Side-chain changes in a minibinder against a Bifidobacterium HTH protein

The target was a DNA binding HTH domain-containing protein from Bifidobacterium.

Target sequence: MDSITTVNLLTTARLGVSHLHTAQMGISMQSMDSMKYSATVAKRVDKALSSAKFSVSEASEKSGIPRVTLTRRLRYPASSPFTVRELHQIAEAIGCDVSEFFVRDKKS

Starting binder sequence: SREELFKQARVFLKILEIRQRETGSERVAREIRRFQARVREISGDEEALRRYLSKFLDAPAPPDILVALANQ

Structure prediction before any mutation:
């Protein structure tokens, strides 16, 4: 009835998936939604820069965002998301509306 | 400048409105109303407005979690 095998399986499942992850994922589901949205925002910024023919260096100069910071936002948006101020500065720099950086869900 | 501050407030408000539409969140709707009321209340004090807006503008986008934190 009781087995060491069951305890070992619980160690993997409990530490990686089950109760701690569920509680952290309750808070992290809000964070995961924000991280998914941040990644989408970064993709849209990258596309907008490419469409406007801005290099990262040119976007950095015109927006006032340091190049290292801008590169980090584009490459690692989940851990280093764009701020609202940075998105405003980029939109002003390339002549677009900030709303273009945000996903709108389509109805089925 | 004061004009730039109001432009920044409108940008932040636009982002909140997009998030409210996407989530349907009543909490976000309450935060939008609180933000508008606060901006209106302090609009004659440029330094107060700058300090208040800095809390939101320097936050990660999207700002839903940080808007809730700004109410503390």
């Amino acid at each position: 009835m009781d087995s060491i095998t069951t305890v070992n399986l619980l160690t993997t499942a409990r530490l990686g998936v089950s109760h701690l992850h569920t509680a952290q994922m309750g808070i992290s589901m809000q964070s995961m939604d924000s991280m998914k949205y941040s990644a989408t925002v970064a993709k849209r910024v990258d596309k907008a820069l490419s469409s406007a023919k801005f290099s990262v260096s040119e976007a950095s100069e015109k927006s006032g965002i340091p190049r290292v910071t801008l590169t980090r936002r584009l490459r690692y948006p989940a851990s280093s998301p764009f701020t609202v101020r940075e998105l405003h500065q980029i939109a002003e720099a390339i002549g677009c509306d900030v709303s273009e950086f945000f996903v709108r869900d389509k109805k089925s | 400048s004061r004009e730039e501050l109001f432009k920044q407030a409108r940008v932040f408000l636009k982002i909140l409105e997009i998030r409210q539409r996407e989530t349907g969140s009543e909490r976000v709707a309450r935060e939008i109303r609180r933000f508008q009321a606060r901006v209106r209340e302090i609009s004659g004090d440029e330094e107060a407005l700058r300090r208040y807006l800095s809390k939101f503008l320097d936050a990660p986008a999207p700002p839903d979690i940080l808007v809730a934190l700004a109410n503390q």

All structures and effects on binding described here were predicted by computation, and none was measured.

The first round made the mutation E22Q in binder helix 1, where Glu22 lay against target Tyr37 and hydrogen-bonded to it. Carrying E22Q, the binder was predicted to bind about as well as its parent, the best design so far, which was retained. Gln22 kept the hydrogen bond and added one to the backbone of target Val103, suggesting that the negative charge was dispensable.

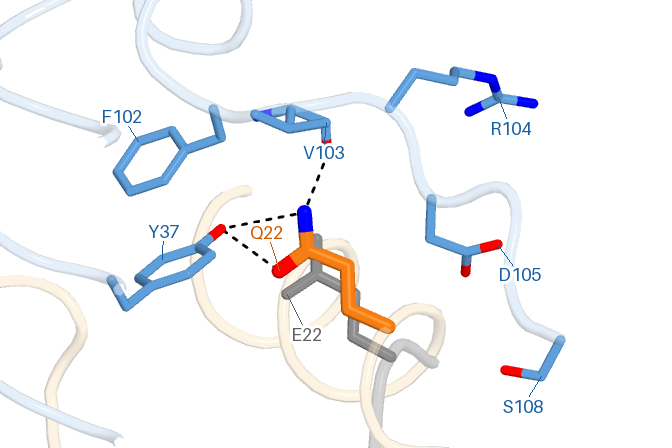
E22Q near target Tyr37 and Val103, with the old side chain gray, the new one orange and target residues blue. The close-ups each come from a single predicted structure, whose polar contacts are dashed; some don't hold up in repeat predictions, and the text doesn't count them.

The second round combined K14H/P60N. Binder Lys14, in helix 1, had formed a salt bridge with target Asp97, and Pro60, in the binder's loop, had rested on target Pro81. The change seemed to hurt predicted binding severely. The variant could not be placed reliably on the target, so its contacts were unknown. Losing a charge pair or loosening the loop could have been responsible.

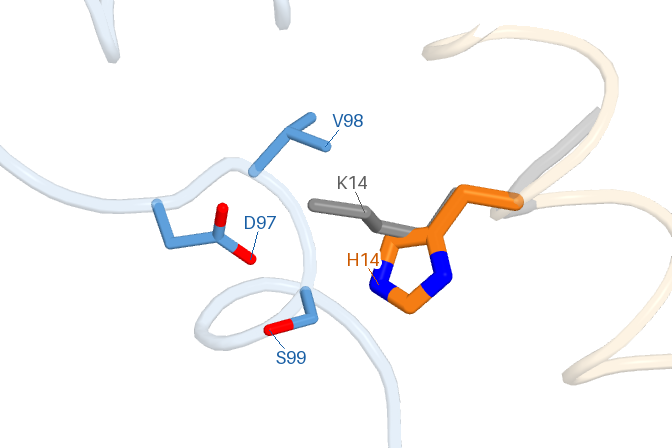
K14H, with the variant laid onto the parent's pose, near target Asp97, Val98 and Ser99.

K14Y/E22L replaced the binder's salt-bridge partner for target Asp97 and its hydrogen-bond partner for target Tyr37. With these mutations, the complex was expected to be much less stable. The binder shifted, its Tyr14 settling against target Val98 and Ser99 while its Leu22 found no lasting partner. The two polar contacts may have helped to position helix 1, although their contributions could not be separated.

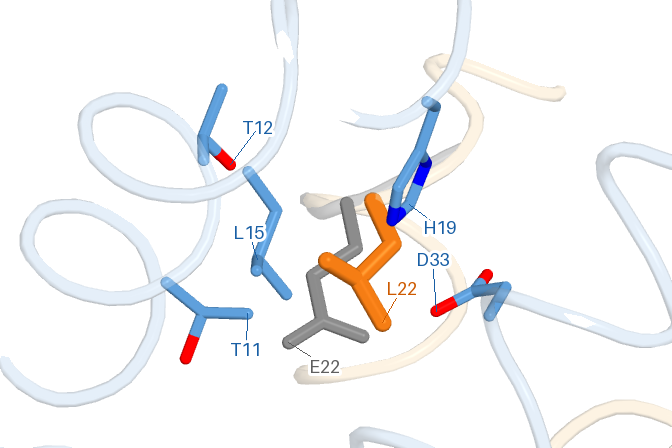
E22L, with the parent laid onto the new pose, near target Leu15, His19 and Asp33.

Round four tested E22Q/P62Y. Like Glu22, the binder's loop residue Pro62 had leaned on target Tyr37. Carrying both mutations, the binder was predicted to bind better and became the parent. Gln22 bonded to the backbone of target Val103, and Tyr62 spread across target Ser34, Ser38 and Pro81. Since E22Q alone had changed little, the tyrosine's broader reach probably supplied the gain in this setting.

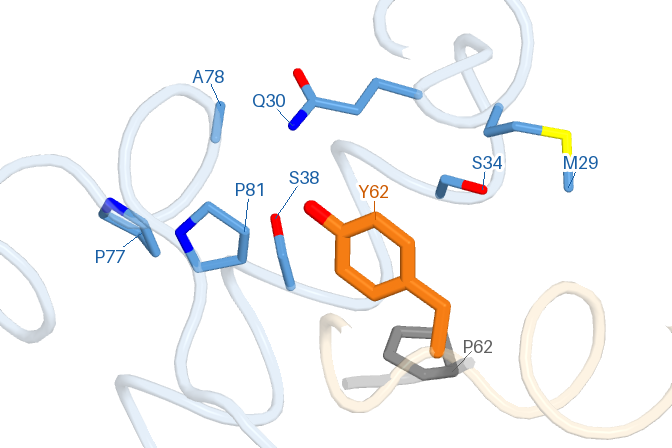
P62Y with target Ser34, Ser38 and Pro81.

Next came I15T/D58N. Ile15 in binder helix 1 had packed against target Val84 and Phe102, while Asp58 in helix 3 had paired with target Arg85. The change appeared to weaken modelled binding. Thr15 kept both neighbours and hydrogen-bonded to target His88, and Asn58 held target Arg85 by a hydrogen bond in place of the salt bridge. Reduced hydrophobic burial, lost charge pairing or both may have outweighed the new bonds.

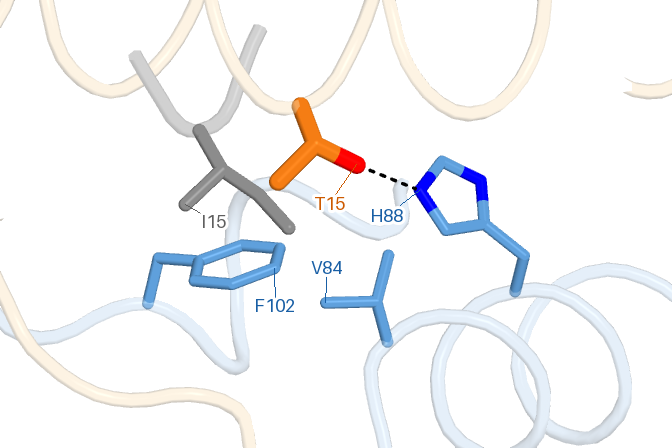
I15T with target Val84, His88 and Phe102.

In round six, Q22W replaced the binder glutamine that bonded to the backbone of target Val103. With tryptophan there, the complex was computed to be less stable. Trp22 only grazed target Arg104, and the backbone bond disappeared. A bulky, rigid ring was probably less able than a flexible polar side chain to meet this target loop.

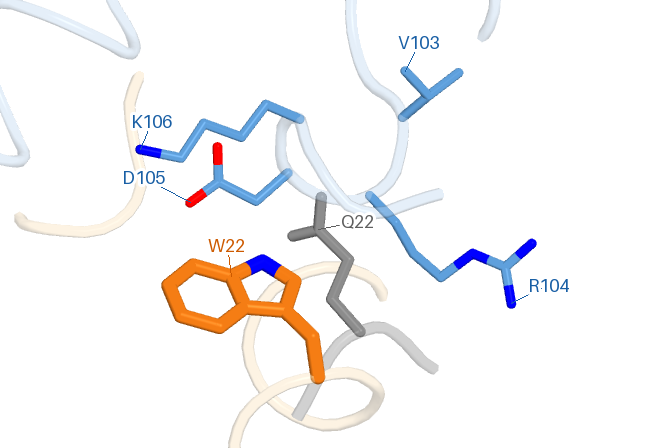
Q22W beside target Val103, Arg104, Asp105 and Lys106.

Y62D exchanged the binder ring lying across target Ser34, Ser38 and Pro81 for a short acid. Carrying Y62D, the binder was predicted to bind far better, and it became the parent. Asp62 hydrogen-bonded to target Ser34 and lay against both that serine and Tyr37. Elsewhere, binder Gln8 gained contacts with target Arg85 and His88. A carboxylate is a good acceptor for a serine hydroxyl, which may explain the gain together with the adjustments along helix 1.

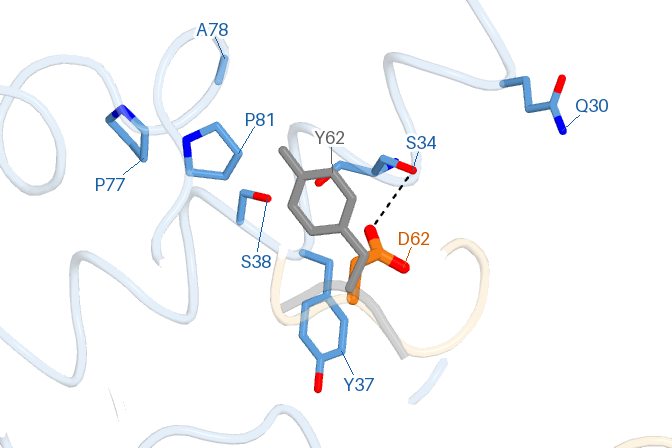
Y62D with target Ser34, Tyr37, Ser38 and Pro81.

Round eight introduced E4K/V11L into binder helix 1. Glu4 had hydrogen-bonded to target His88, and Val11 had nestled among target Val84, His88, Val98 and Phe102. The pair seemed to do great harm to predicted binding. Lys4 made no persistent contact, Leu11 no longer met target Phe102, and binder Gln8 lost its hold on target Arg85 and His88. The charge reversal removed a hydrogen-bond acceptor and the longer leucine may have fitted poorly, but neither was tested alone.

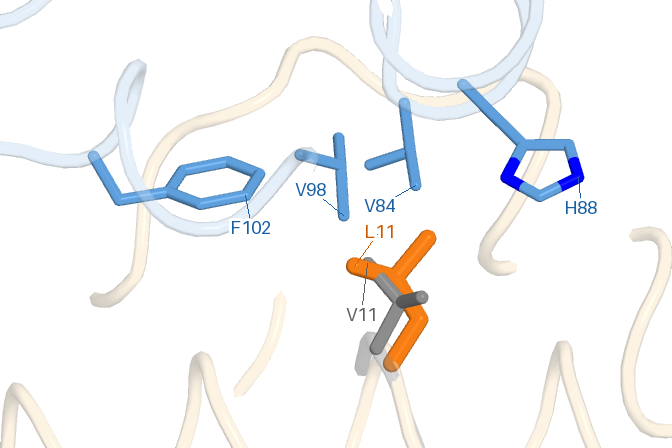
V11L, with the parent laid onto the new pose, among target Val84, His88, Val98 and Phe102.

K7N/Q8D altered adjacent residues of the same helix. Binder Lys7 had only brushed target His88 and Glu92, whereas Gln8 had hydrogen-bonded to target Arg85 and rested on His88. Once the binder acquired both mutations, the modelled complex was far less stable. Asn7 remained marginal, and Asp8 bonded to target His88 instead of Arg85, while binder Glu4 lost its bond to that histidine. The shorter acid may have displaced an existing partner without adding anything useful.

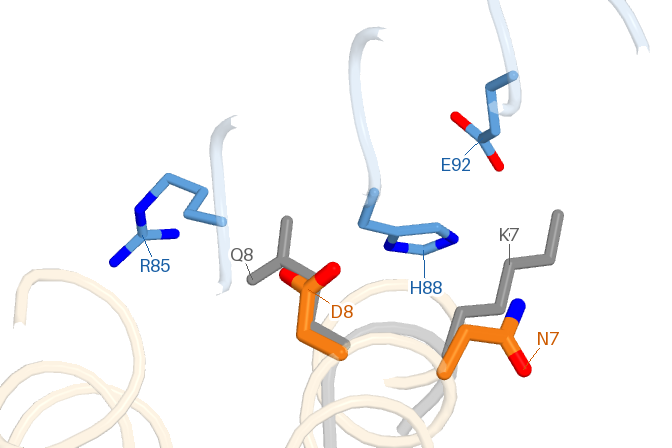
K7N/Q8D with target Arg85, His88 and Glu92.

Round ten tried I15A/D62Y. Binder Ile15 had covered target Val84 and Phe102, and Asp62 had engaged target Ser34 and Tyr37. Carrying the pair, the binder was predicted to bind worse than the parent. Ala15 reached only target Phe102, and Tyr62 lay against target Asp33, Ser34 and Tyr37 without the hydrogen bond. Tyrosine had already fared worse than aspartate here, so the cost of shrinking binder Ile15 remained uncertain.

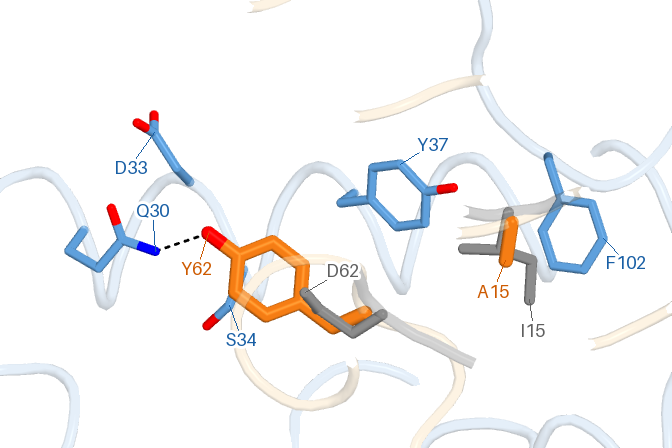
I15A/D62Y, with the parent laid onto the new pose, near target Asp33, Ser34, Tyr37 and Phe102.

Q8W changed only the binder glutamine that spanned target Arg85 and His88. This mutation seemed to lower computed affinity sharply. Trp8 still lay on target His88 but made no bond to Arg85, and binder Lys14 and Ile18 both lost contact with target Phe102. The large ring probably unsettled the helix as well as removing a polar link.

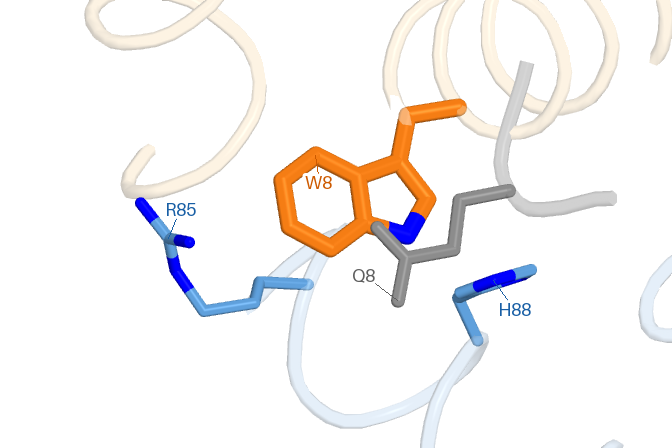
Q8W with target Arg85 and His88.

Round twelve made F6L in binder helix 1, where Phe6 had no consistent contact with the target. With leucine there, the complex was expected to be about as stable as before, and the parent was kept. Leu6 also stayed clear of the target, which probably explained the tolerance, although binder Lys14 lost its contact with target Phe102.

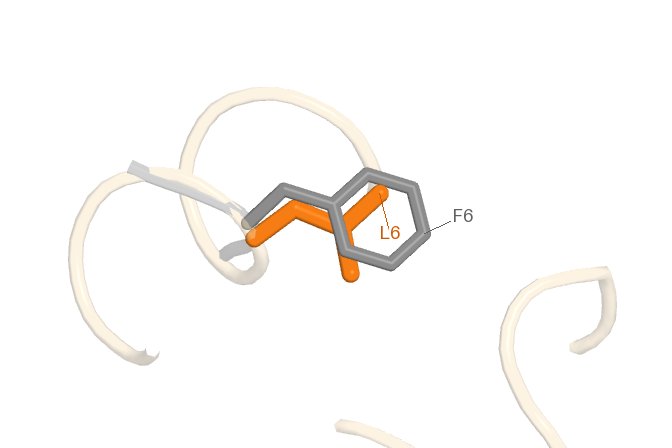
F6L, with the parent laid onto the new pose and no target residue near enough to be drawn.

F12I/D62P followed. Phe12 in binder helix 1 had only skimmed target Val84, while Asp62 had bonded to target Ser34 and rested against Tyr37. Carrying both mutations, the binder was predicted to bind better and became the parent. Ile12 remained peripheral, and the restored Pro62 lay on target Tyr37. Binder Lys7 regained a salt bridge with target Glu92, and binder Lys14 and Ile18 settled against target Asp97 and Ser99, respectively, although binder Gln8 lost its contacts. This design differed from the first-round variant only by F12I, which pointed to a benefit from isoleucine. Its own faint contact did not explain that benefit, but it may have changed how helix 1 sat.

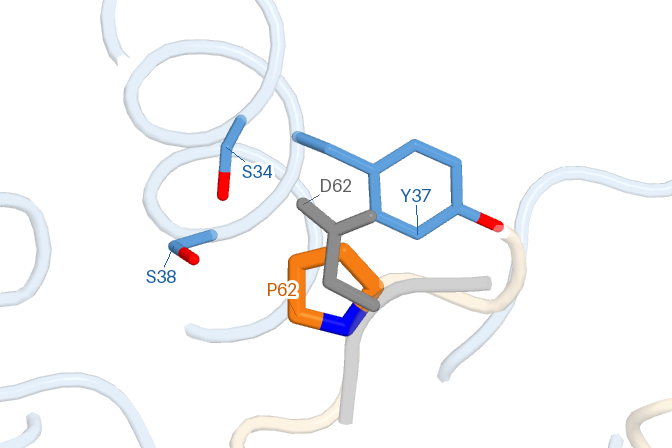
D62P with target Ser34, Tyr37 and Ser38.

Round fourteen placed F56I in binder helix 3, where Phe56 made only glancing contact with target Val84. The mutation appeared to damage predicted binding badly. Ile56 touched the valine just as lightly, yet binder Glu4, Ile18 and Gln22 lost contacts with target His88, Arg104 and Asp105, respectively. Local contacts did not account for the result; the ring may have supported the binder's own fold.

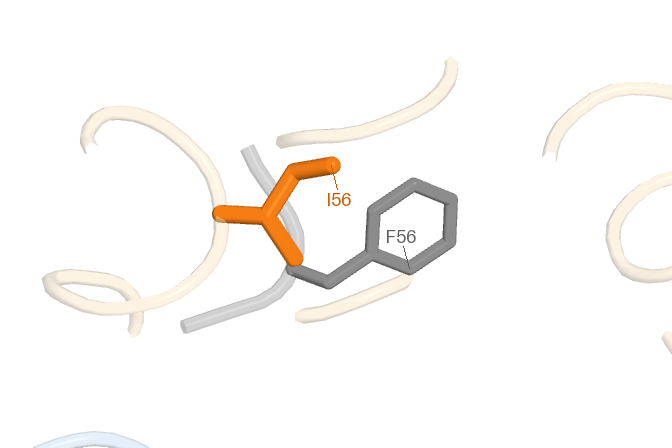
F56I, with no target residue near enough to be drawn.

P62T/P63F altered the junction of the binder's loop and helix 4. Both prolines had lain against target Tyr37, and Pro63 also met target Phe102. With the two replaced, the complex was computed to be less stable. Thr62 moved to target Ser34, Phe63 kept both aromatic partners, and binder Gln22 traded its bonds to target Asp105 and Lys107 for one to Val103. Proline restricts the backbone, so added flexibility was one possible cause, and the bulk of phenylalanine another.

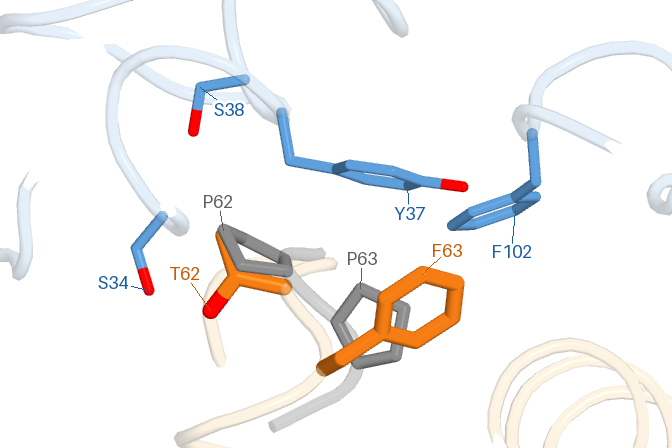
P62T/P63F, with the parent laid onto the new pose, near target Ser34, Tyr37, Ser38 and Phe102.

Round sixteen tested Q22F. In the parent, Gln22 lay along target Asp105 and Lys106, hydrogen-bonded to the Asp105 backbone and shared a main-chain bond with target Lys107. Carrying Q22F, the binder was predicted to bind far worse. Phe22 found no stable partner, the binder shifted, and its Pro63 and Leu66 parted from target Phe102 and Val84, respectively. Glutamine probably tethered the target's terminal loop in a way that a nonpolar ring could not.

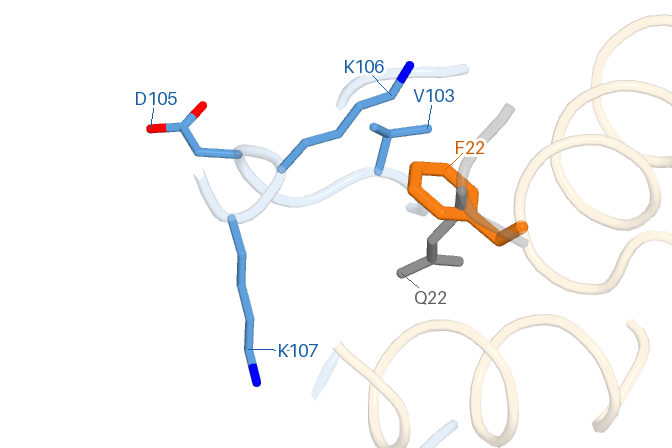
Q22F with target Val103, Asp105, Lys106 and Lys107.

Q22Y/F56L replaced the same glutamine, with its contacts from target Asp105 to Lys107, and the binder phenylalanine that grazed target Val84. The change seemed to hurt modelled binding greatly. Tyr22 lay against target Tyr37, Val103 and Lys106 without the backbone bonds, Leu56 stayed marginal, and binder Pro63 and Leu66 lost their packing on the target. Substitutions at each position had already been unfavorable alone, so both mutations may have contributed.

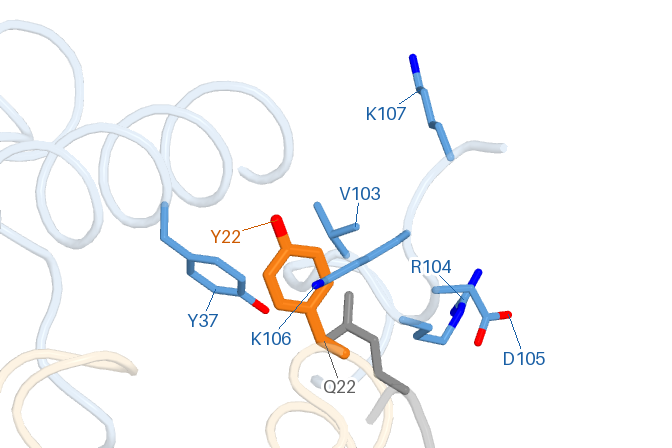
Q22Y with target Tyr37, Val103 and Lys106.

The best design overall was the one from round thirteen. It carried F12I/E22Q relative to the start, position 62 having returned to proline. It was predicted to bind far better than the starting binder, and its interface was modelled with confidence.

Best binder sequence: SREELFKQARVILKILEIRQRQTGSERVAREIRRFQARVREISGDEEALRRYLSKFLDAPAPPDILVALANQ

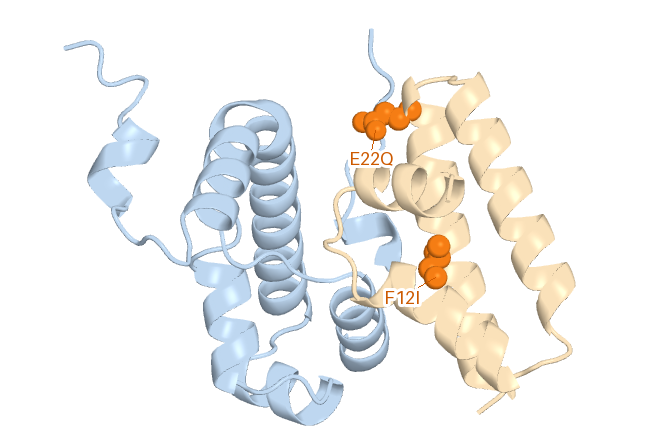
The whole final complex, with the target pale blue, the binder pale orange and the side chains changed by F12I/E22Q as orange spheres.

Taken together, the predictions favored a binder that covered target Val84, Val98 and Phe102 with the aliphatic side chains of Val11, Ile15 and Ile18. Polar pairs bordered this patch: binder Glu4 with target His88, binder Lys7 with target Glu92, binder Lys14 with target Asp97, and binder Asp58 with target Arg85. Where these residues were mutated, it was always alongside another change, so their individual worth remained uncertain. The main chain of binder Leu57, Ala59 and Ala61 bonded to the target backbone at Phe82, Val84 and Arg85, while binder Pro60, Pro62 and Pro63 together covered target Pro81, Tyr37 and Phe102.

The predictions also favored a slender polar side chain such as glutamine at binder position 22, isoleucine at 12 and phenylalanine at 56, even though the latter two scarcely met the target. Binder position 62 did best with aspartate or, alongside Ile12, proline. The changes to avoid were aromatic rings at position 22, tryptophan at 8, a smaller aliphatic residue at 56, and combinations that stripped away the bordering polar pairs.